Interviewer: The target is a carboxymuconolactone decarboxylase-like domain-containing protein from Actinomycetes, and the binder is a nanobody.

The target sequence is: MSERHEPRHEPAGQTRPRLVPLPEEHWDARTRKLLAGAAHDPGGRIPNIFTTLVRHPDLYEQFMPFGGQLLRRGRLPARLRELLILRTSCNTGTRYEWGRHLTLAKAAGVTDGDINRITEGPEAPGWTDLERHLIRAADELNSGATLSDATWEALTEHFGDAELIEIVMLVGQYHMVAFFLNATGVELDPGFDSTGFTEGDRNHG

The starting nanobody is: QLQLVESGGGLVQAGGSMRLSCAASRNFGFDLMGWHRQAPGKQRELVAKIINRMTLYADSVKGRFTISRDNTKNTVYLQMNSLKVEDTAVYYCAAFVSSEGEKYWGQGTQVTVSS

Where do they meet, numbering each chain sequentially rather than by an antibody scheme?

Designer: The site includes the target's helical residues Cys90, Trp98, Thr119 and Glu120, and a loop carrying Thr195 and Phe197. The nanobody reaches it with all three binding loops, the CDRs, and some framework. These structures and binding effects, however plausible, are computed rather than measured.

Interviewer: Each design faces the incumbent, the best so far. Would the binder mutations leucine 56 to glutamate and phenylalanine 96 to tyrosine mature affinity?

Designer: No, predicted affinity erodes sharply. Leu56 in CDR2 originally rests against the target's Trp98, Thr195 and Phe197, and Phe96 in CDR3 against its Glu120. The variant has no reliable pose. Charge may suit that aromatic patch poorly, but neither mutation is isolated.

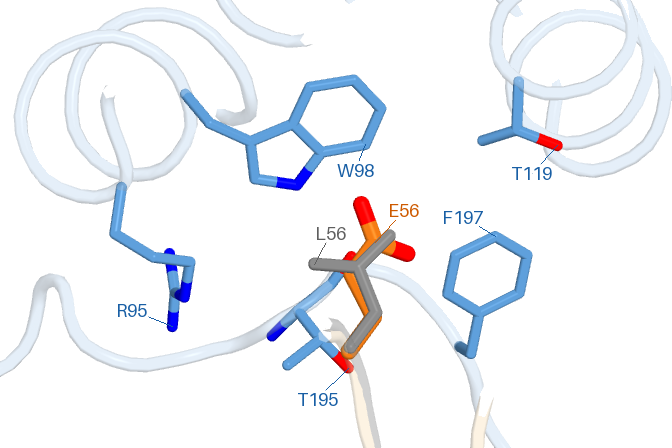
Leucine 56 to glutamate, overlaid on the earlier pose near target Trp98 and Phe197, with the old side chain gray, the new orange and target residues blue. The close-ups each come from a single predicted structure, whose polar contacts are dashed; the text follows the consensus of the predictions, so the two can differ.

Interviewer: Do threonine 55 to phenylalanine and phenylalanine 96 to aspartate give the target a stronger partner?

Designer: No, a weaker one is predicted. Thr55 in CDR2 only grazes target Arg95, and the new contacts are uncertain. Aspartate could be repelled by target Glu120, though the added bulk at 55 may also matter.

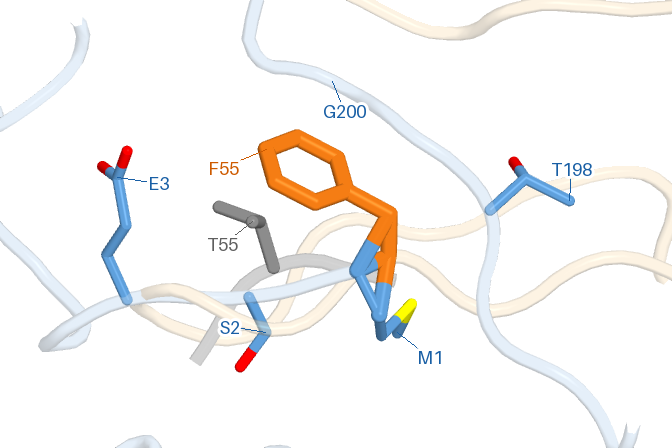
Threonine 55 to phenylalanine, with target Met1, Thr198 and Gly200.

Interviewer: Predict target engagement after leucine 32 to phenylalanine, lysine 49 to leucine and phenylalanine 96 to glutamate.

Designer: Probably much weaker. In the incumbent, CDR1's Leu32 joins Phe96 against target Glu120, while CDR2's Lys49 hydrogen-bonds to target Asn116 and Thr119. The variant cannot be placed confidently, so repulsion between glutamates is only a possibility.

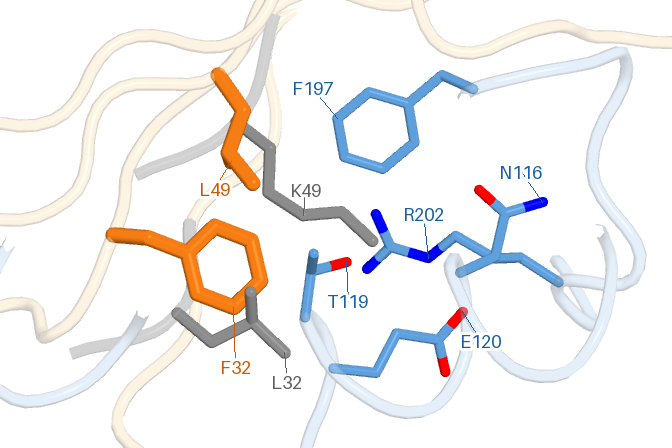
Lysine 49 to leucine and leucine 32 to phenylalanine, with target Asn116, Thr119 and Glu120.

Interviewer: Do leucine 32 to histidine, isoleucine 51 to glutamine and leucine 56 to valine weaken or strengthen the grip?

Designer: They greatly weaken the modelled grip. Ile51 in CDR2 ordinarily lies against target Cys90 and Thr119. Making two nonpolar contact residues polar and shortening another may spoil the fit, but no dependable pose shows how.

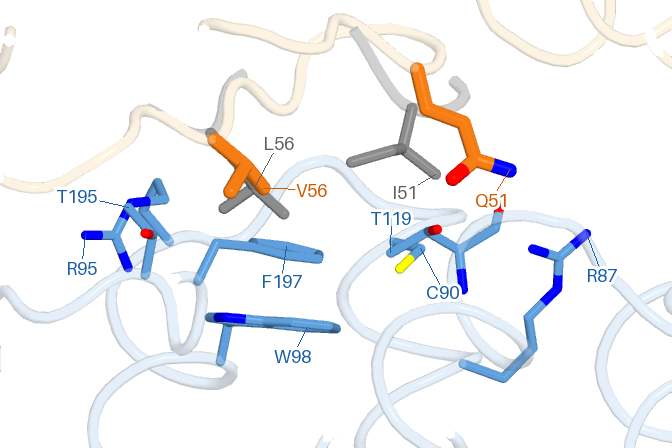
Isoleucine 51 to glutamine and leucine 56 to valine, overlaid on the earlier pose near target Cys90 and Trp98.

Interviewer: Would leucine 32 to threonine with isoleucine 51 to valine count as affinity-maturing?

Designer: Yes, predicted affinity improves, making this the incumbent. Where leucine leaned on target Glu120, Thr32 hydrogen-bonds to the backbone of target Thr119. Val51 keeps isoleucine's partners, the pose shifts, and binder Phe96 reaches target Ala124. A small hydroxyl-bearing side chain plausibly suits that backbone, though either mutation could be responsible.

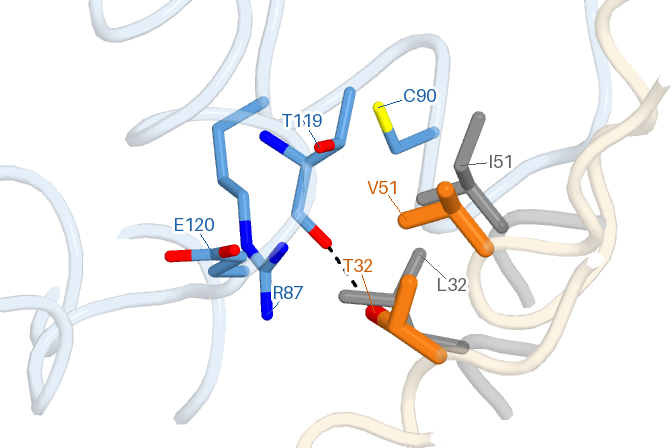
Isoleucine 51 to valine and leucine 32 to threonine, with target Cys90, Thr119 and Glu120.

Interviewer: Does threonine 32 to lysine make a stronger partner than this incumbent?

Designer: No, a weaker one, by prediction. The bond to target Thr119 disappears, Lys32 sits near the target's similarly positive Arg87, and binder Phe96 leaves target Ala124. Trading a hydrogen bond for repulsion probably hurts in this setting.

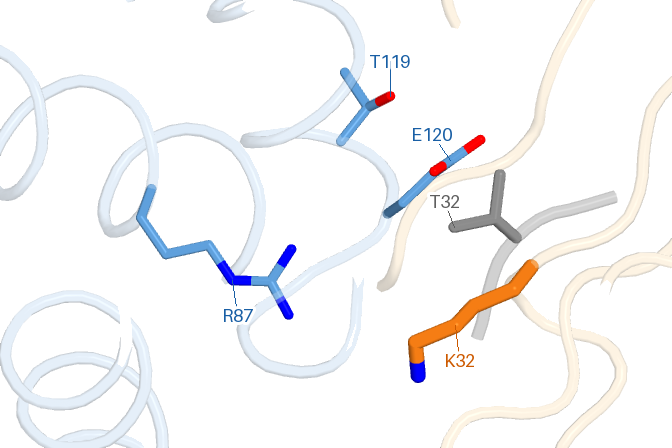
Threonine 32 to lysine, with target Arg87, Thr119 and Glu120.

Interviewer: What happens to engagement with methionine 54 to asparagine and alanine 58 to leucine?

Designer: It is expected to fall steeply. Within CDR2, Met54 nestles among the target's Ser89, Cys90, Gly93, Arg95 and Trp98, while Ala58 just brushes its Phe197. Short, polar asparagine may fill methionine's space poorly, or leucine may crowd its neighbours. The variant's placement is too uncertain to tell.

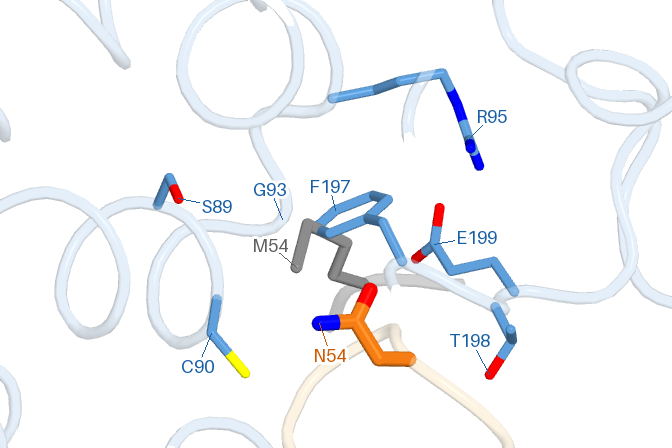
Methionine 54 to asparagine, with target Ser89, Cys90 and Arg95.

Interviewer: Does lysine 49 to leucine alone loosen or tighten the grip?

Designer: It tightens the predicted grip and is carried forward. Hydrogen bonds to target Asn116 and Thr119 give way to packing against Thr119. Those bonds may not have repaid the cost of stripping water from lysine. This mutation also appeared in an earlier losing trio, so a group's result need not apply to each member.

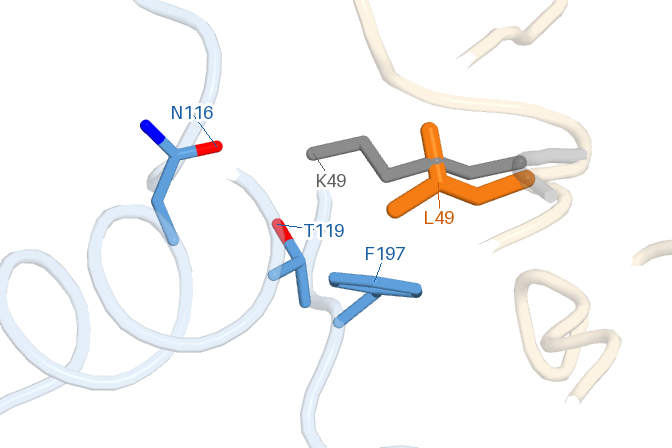
Lysine 49 to leucine, with target Asn116, Thr119 and Phe197.

Interviewer: Would aspartate 31 to threonine, threonine 32 to lysine and glutamate 100 to leucine mature affinity?

Designer: Yes, computed affinity rises, and all three enter the incumbent. In a shifted pose, Lys32 goes beyond threonine's backbone bond, forming a salt bridge with target Glu120 and hydrogen bonds to target Asn116, Thr119 and the Gly205 backbone. Binder Leu46 and Leu49 also reach Gly205, although binder Lys103 loses its bridge to Glu120. Thr31 in CDR1 gains only a glancing contact, and position 100 in CDR3 still has no steady partner.

Lysine at 32 may fit now because the binder's Lys49 is gone, leaving Asn116 and Thr119 free, but the accompanying mutations could contribute.

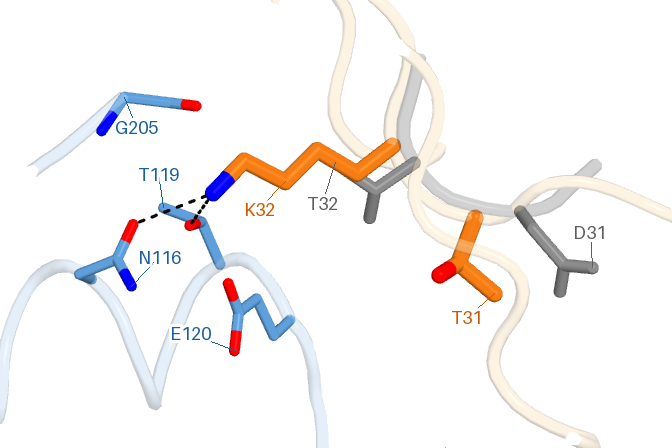
Threonine 32 to lysine and aspartate 31 to threonine, with target Asn116, Thr119, Glu120 and Gly205.

Interviewer: Do lysine 32 to asparagine, leucine 49 to lysine and phenylalanine 96 to arginine offer a stronger partner?

Designer: No, a far weaker one is predicted. Lys49 and Arg96 both form salt bridges with target Glu120, but Asn32 holds only that residue's backbone, and position 49 leaves target Phe197 and Gly205. Extra charge pairs apparently cannot replace the lost network and packing.

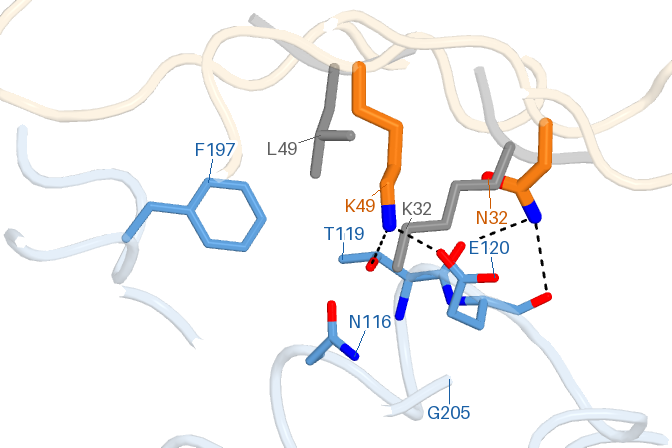
Lysine 32 to asparagine and leucine 49 to lysine, with target Thr119, Glu120 and Gly205.

Interviewer: Predict engagement for threonine 31 to aspartate, lysine 32 to leucine and valine 51 to isoleucine.

Designer: Probably far weaker. Leu32 touches target Glu120 without any of lysine's polar bonds, and binder Leu46 and Leu49 lose target Gly205. Ile51 keeps valine's partners and Asp31 hardly meets the target, so position 32 is the likeliest cause, though it is not isolated.

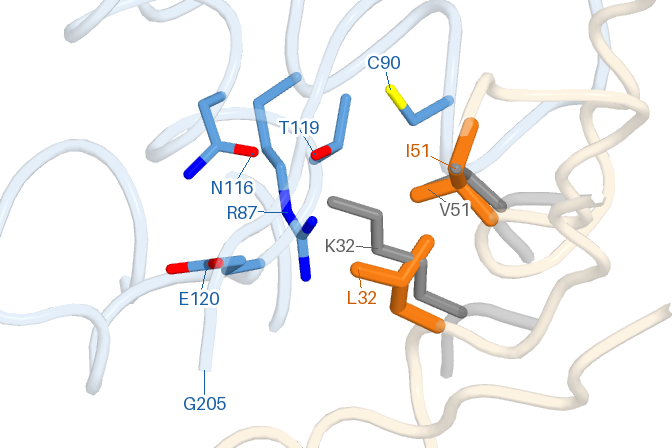
Lysine 32 to leucine and valine 51 to isoleucine, with target Cys90, Glu120 and Gly205.

Interviewer: Does leucine 56 to threonine weaken or strengthen the grip?

Designer: It weakens the modelled grip severely. Thr56 retains target Thr195 and Phe197 but loses Arg95 and Trp98. The pose moves, and binder Lys32 gives up its bonds to target Asn116 and Gly205. Leucine's nonpolar reach seems to steady the wider interface.

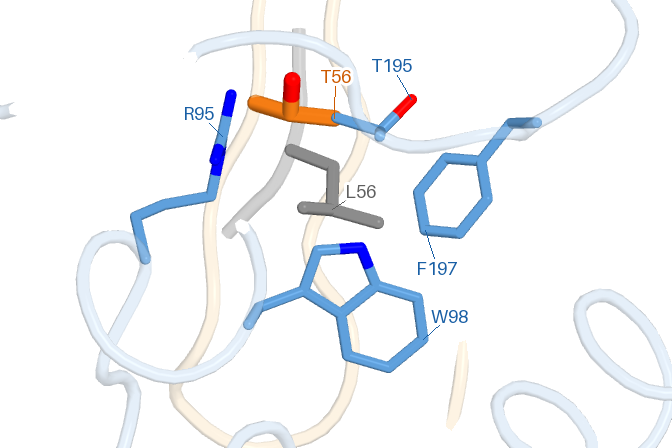
Leucine 56 to threonine, with target Arg95, Trp98, Thr195 and Phe197.

Interviewer: Would arginine 53 to tyrosine together with leucine 56 to threonine mature affinity?

Designer: No, predicted affinity erodes badly. Arg53 in CDR2 normally bonds backbone to backbone with target Cys90 and lies against its Asn91 and Thr92. No trustworthy pose emerges, and since Thr56 alone is so damaging, tyrosine's effect remains unclear.

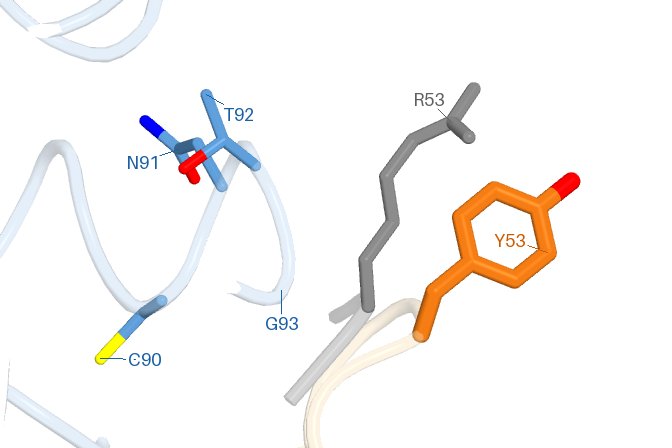
Arginine 53 to tyrosine, overlaid on the earlier pose near target Cys90, Asn91 and Thr92.

Interviewer: Does the target get a stronger partner from threonine 31 to methionine, lysine 32 to asparagine and phenylalanine 96 to arginine?

Designer: No, a much weaker one is expected. Arg96 adds a salt bridge to target Glu120, but Asn32 bonds only to the target backbone at Thr119 and Glu120, and Met31 finds no lasting contact. The pose shifts and packing on target Gly205 is lost, suggesting that asparagine lacks the reach or charge to replace lysine.

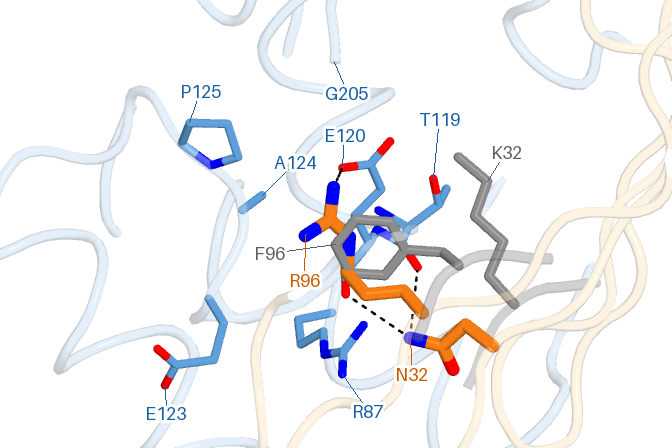
Lysine 32 to asparagine and phenylalanine 96 to arginine, with target Thr119, Glu120 and Gly205.

Interviewer: How does engagement respond to threonine 31 to isoleucine, phenylalanine 96 to tyrosine and serine 98 to proline?

Designer: It is predicted to weaken. Tyr96 stays against target Glu120, Pro98 in CDR3 rests on target Glu123 where serine only skimmed it, and Ile31 has no steady partner. Elsewhere, packing on target Glu199 and Gly205 disappears. The local contacts do not explain the decline.

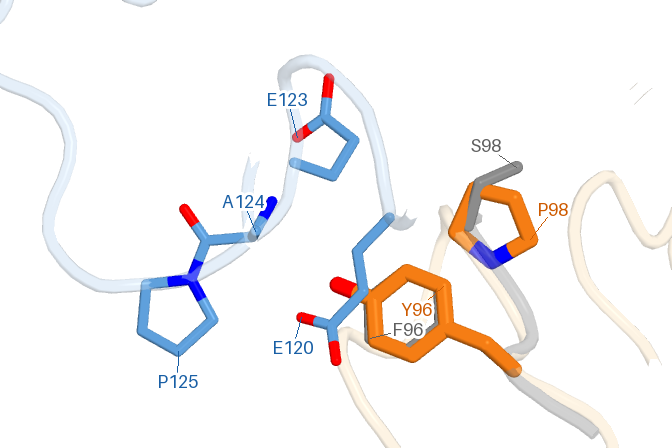
Phenylalanine 96 to tyrosine and serine 98 to proline, with target Glu120 and Glu123.

Interviewer: Do valine 51 to methionine, tyrosine 57 to histidine and phenylalanine 96 to lysine loosen or tighten the grip?

Designer: They loosen the computed grip greatly. Methionine might overfill valine's place beside target Cys90 and Thr119, whereas CDR2's Tyr57 has only a faint contact with target Thr195 to lose. With three mutations and no convincing pose, the cause stays open.

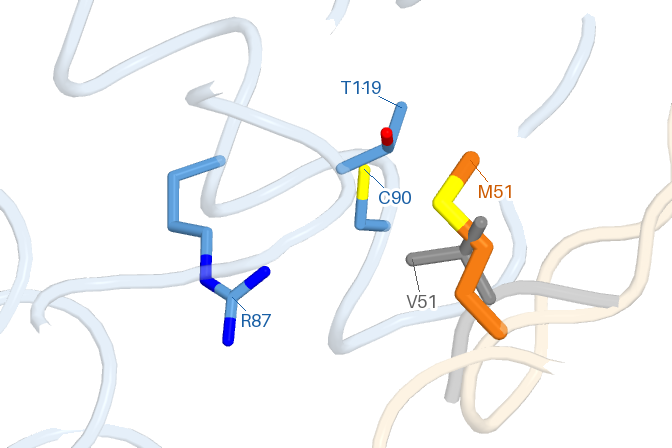
Valine 51 to methionine, overlaid on the earlier pose near target Arg87, Cys90 and Thr119.

Interviewer: Would leucine 56 to histidine be affinity-maturing?

Designer: No, predicted affinity drops sharply. His56 hydrogen-bonds to target Thr195 and still touches Phe197, but loses Arg95 and Trp98. As the pose shifts, binder Lys32 releases its bond to target Gly205. As with threonine, a polar side chain seems a poor substitute for leucine's fit.

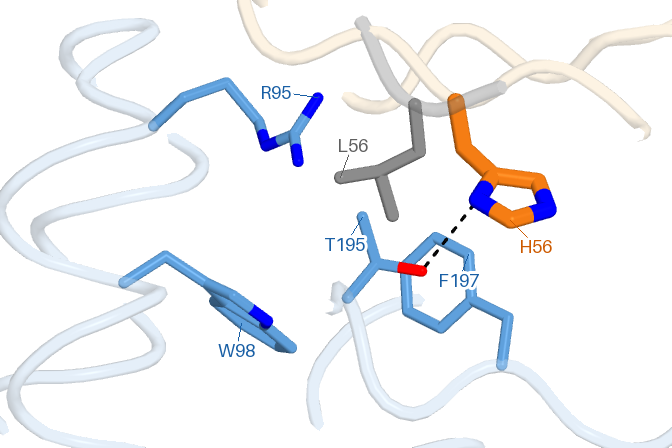
Leucine 56 to histidine, with target Arg95, Trp98, Thr195 and Phe197.

Interviewer: Which design is best overall?

Designer: The one carrying aspartate 31 to threonine, leucine 32 to lysine, lysine 49 to leucine, isoleucine 51 to valine and glutamate 100 to leucine. It is predicted to be far better than the start, with moderate confidence in its interface.

Its sequence is: QLQLVESGGGLVQAGGSMRLSCAASRNFGFTKMGWHRQAPGKQRELVALIVNRMTLYADSVKGRFTISRDNTKNTVYLQMNSLKVEDTAVYYCAAFVSSLGEKYWGQGTQVTVSS

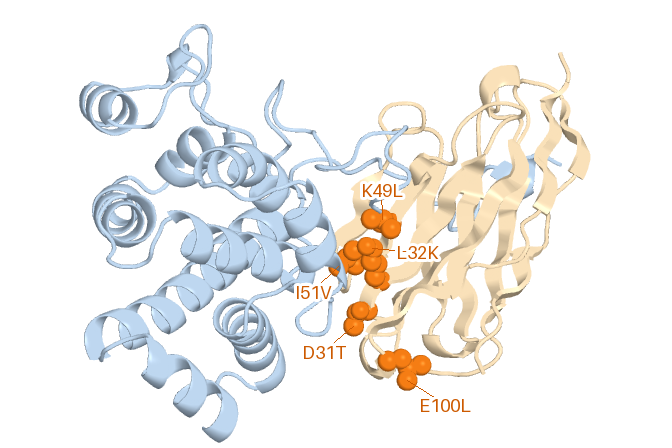
The whole final complex, with the target pale blue, the binder pale orange and side chains that differ from the start as orange spheres.

Interviewer: What does this target want from a binder?

Designer: The predictions favor a largely nonpolar CDR2 face: Leu56 against the target's Trp98 and Phe197, Leu49 against its Phe197 and Gly205, and compact Val51 and flexible Met54 around its Cys90. Single mutations support the two leucines, while the evidence for valine and methionine comes from combinations.

Alongside Leu49, they favor a long, positive lysine at 32, linking the target's Asn116, Thr119, Glu120 and Gly205, with binder Phe96 kept against Glu120. They disfavor polar replacements at 56 and giving up the Lys32 network for salt bridges elsewhere. Every design that replaces Phe96 also fares worse, although none changes it alone.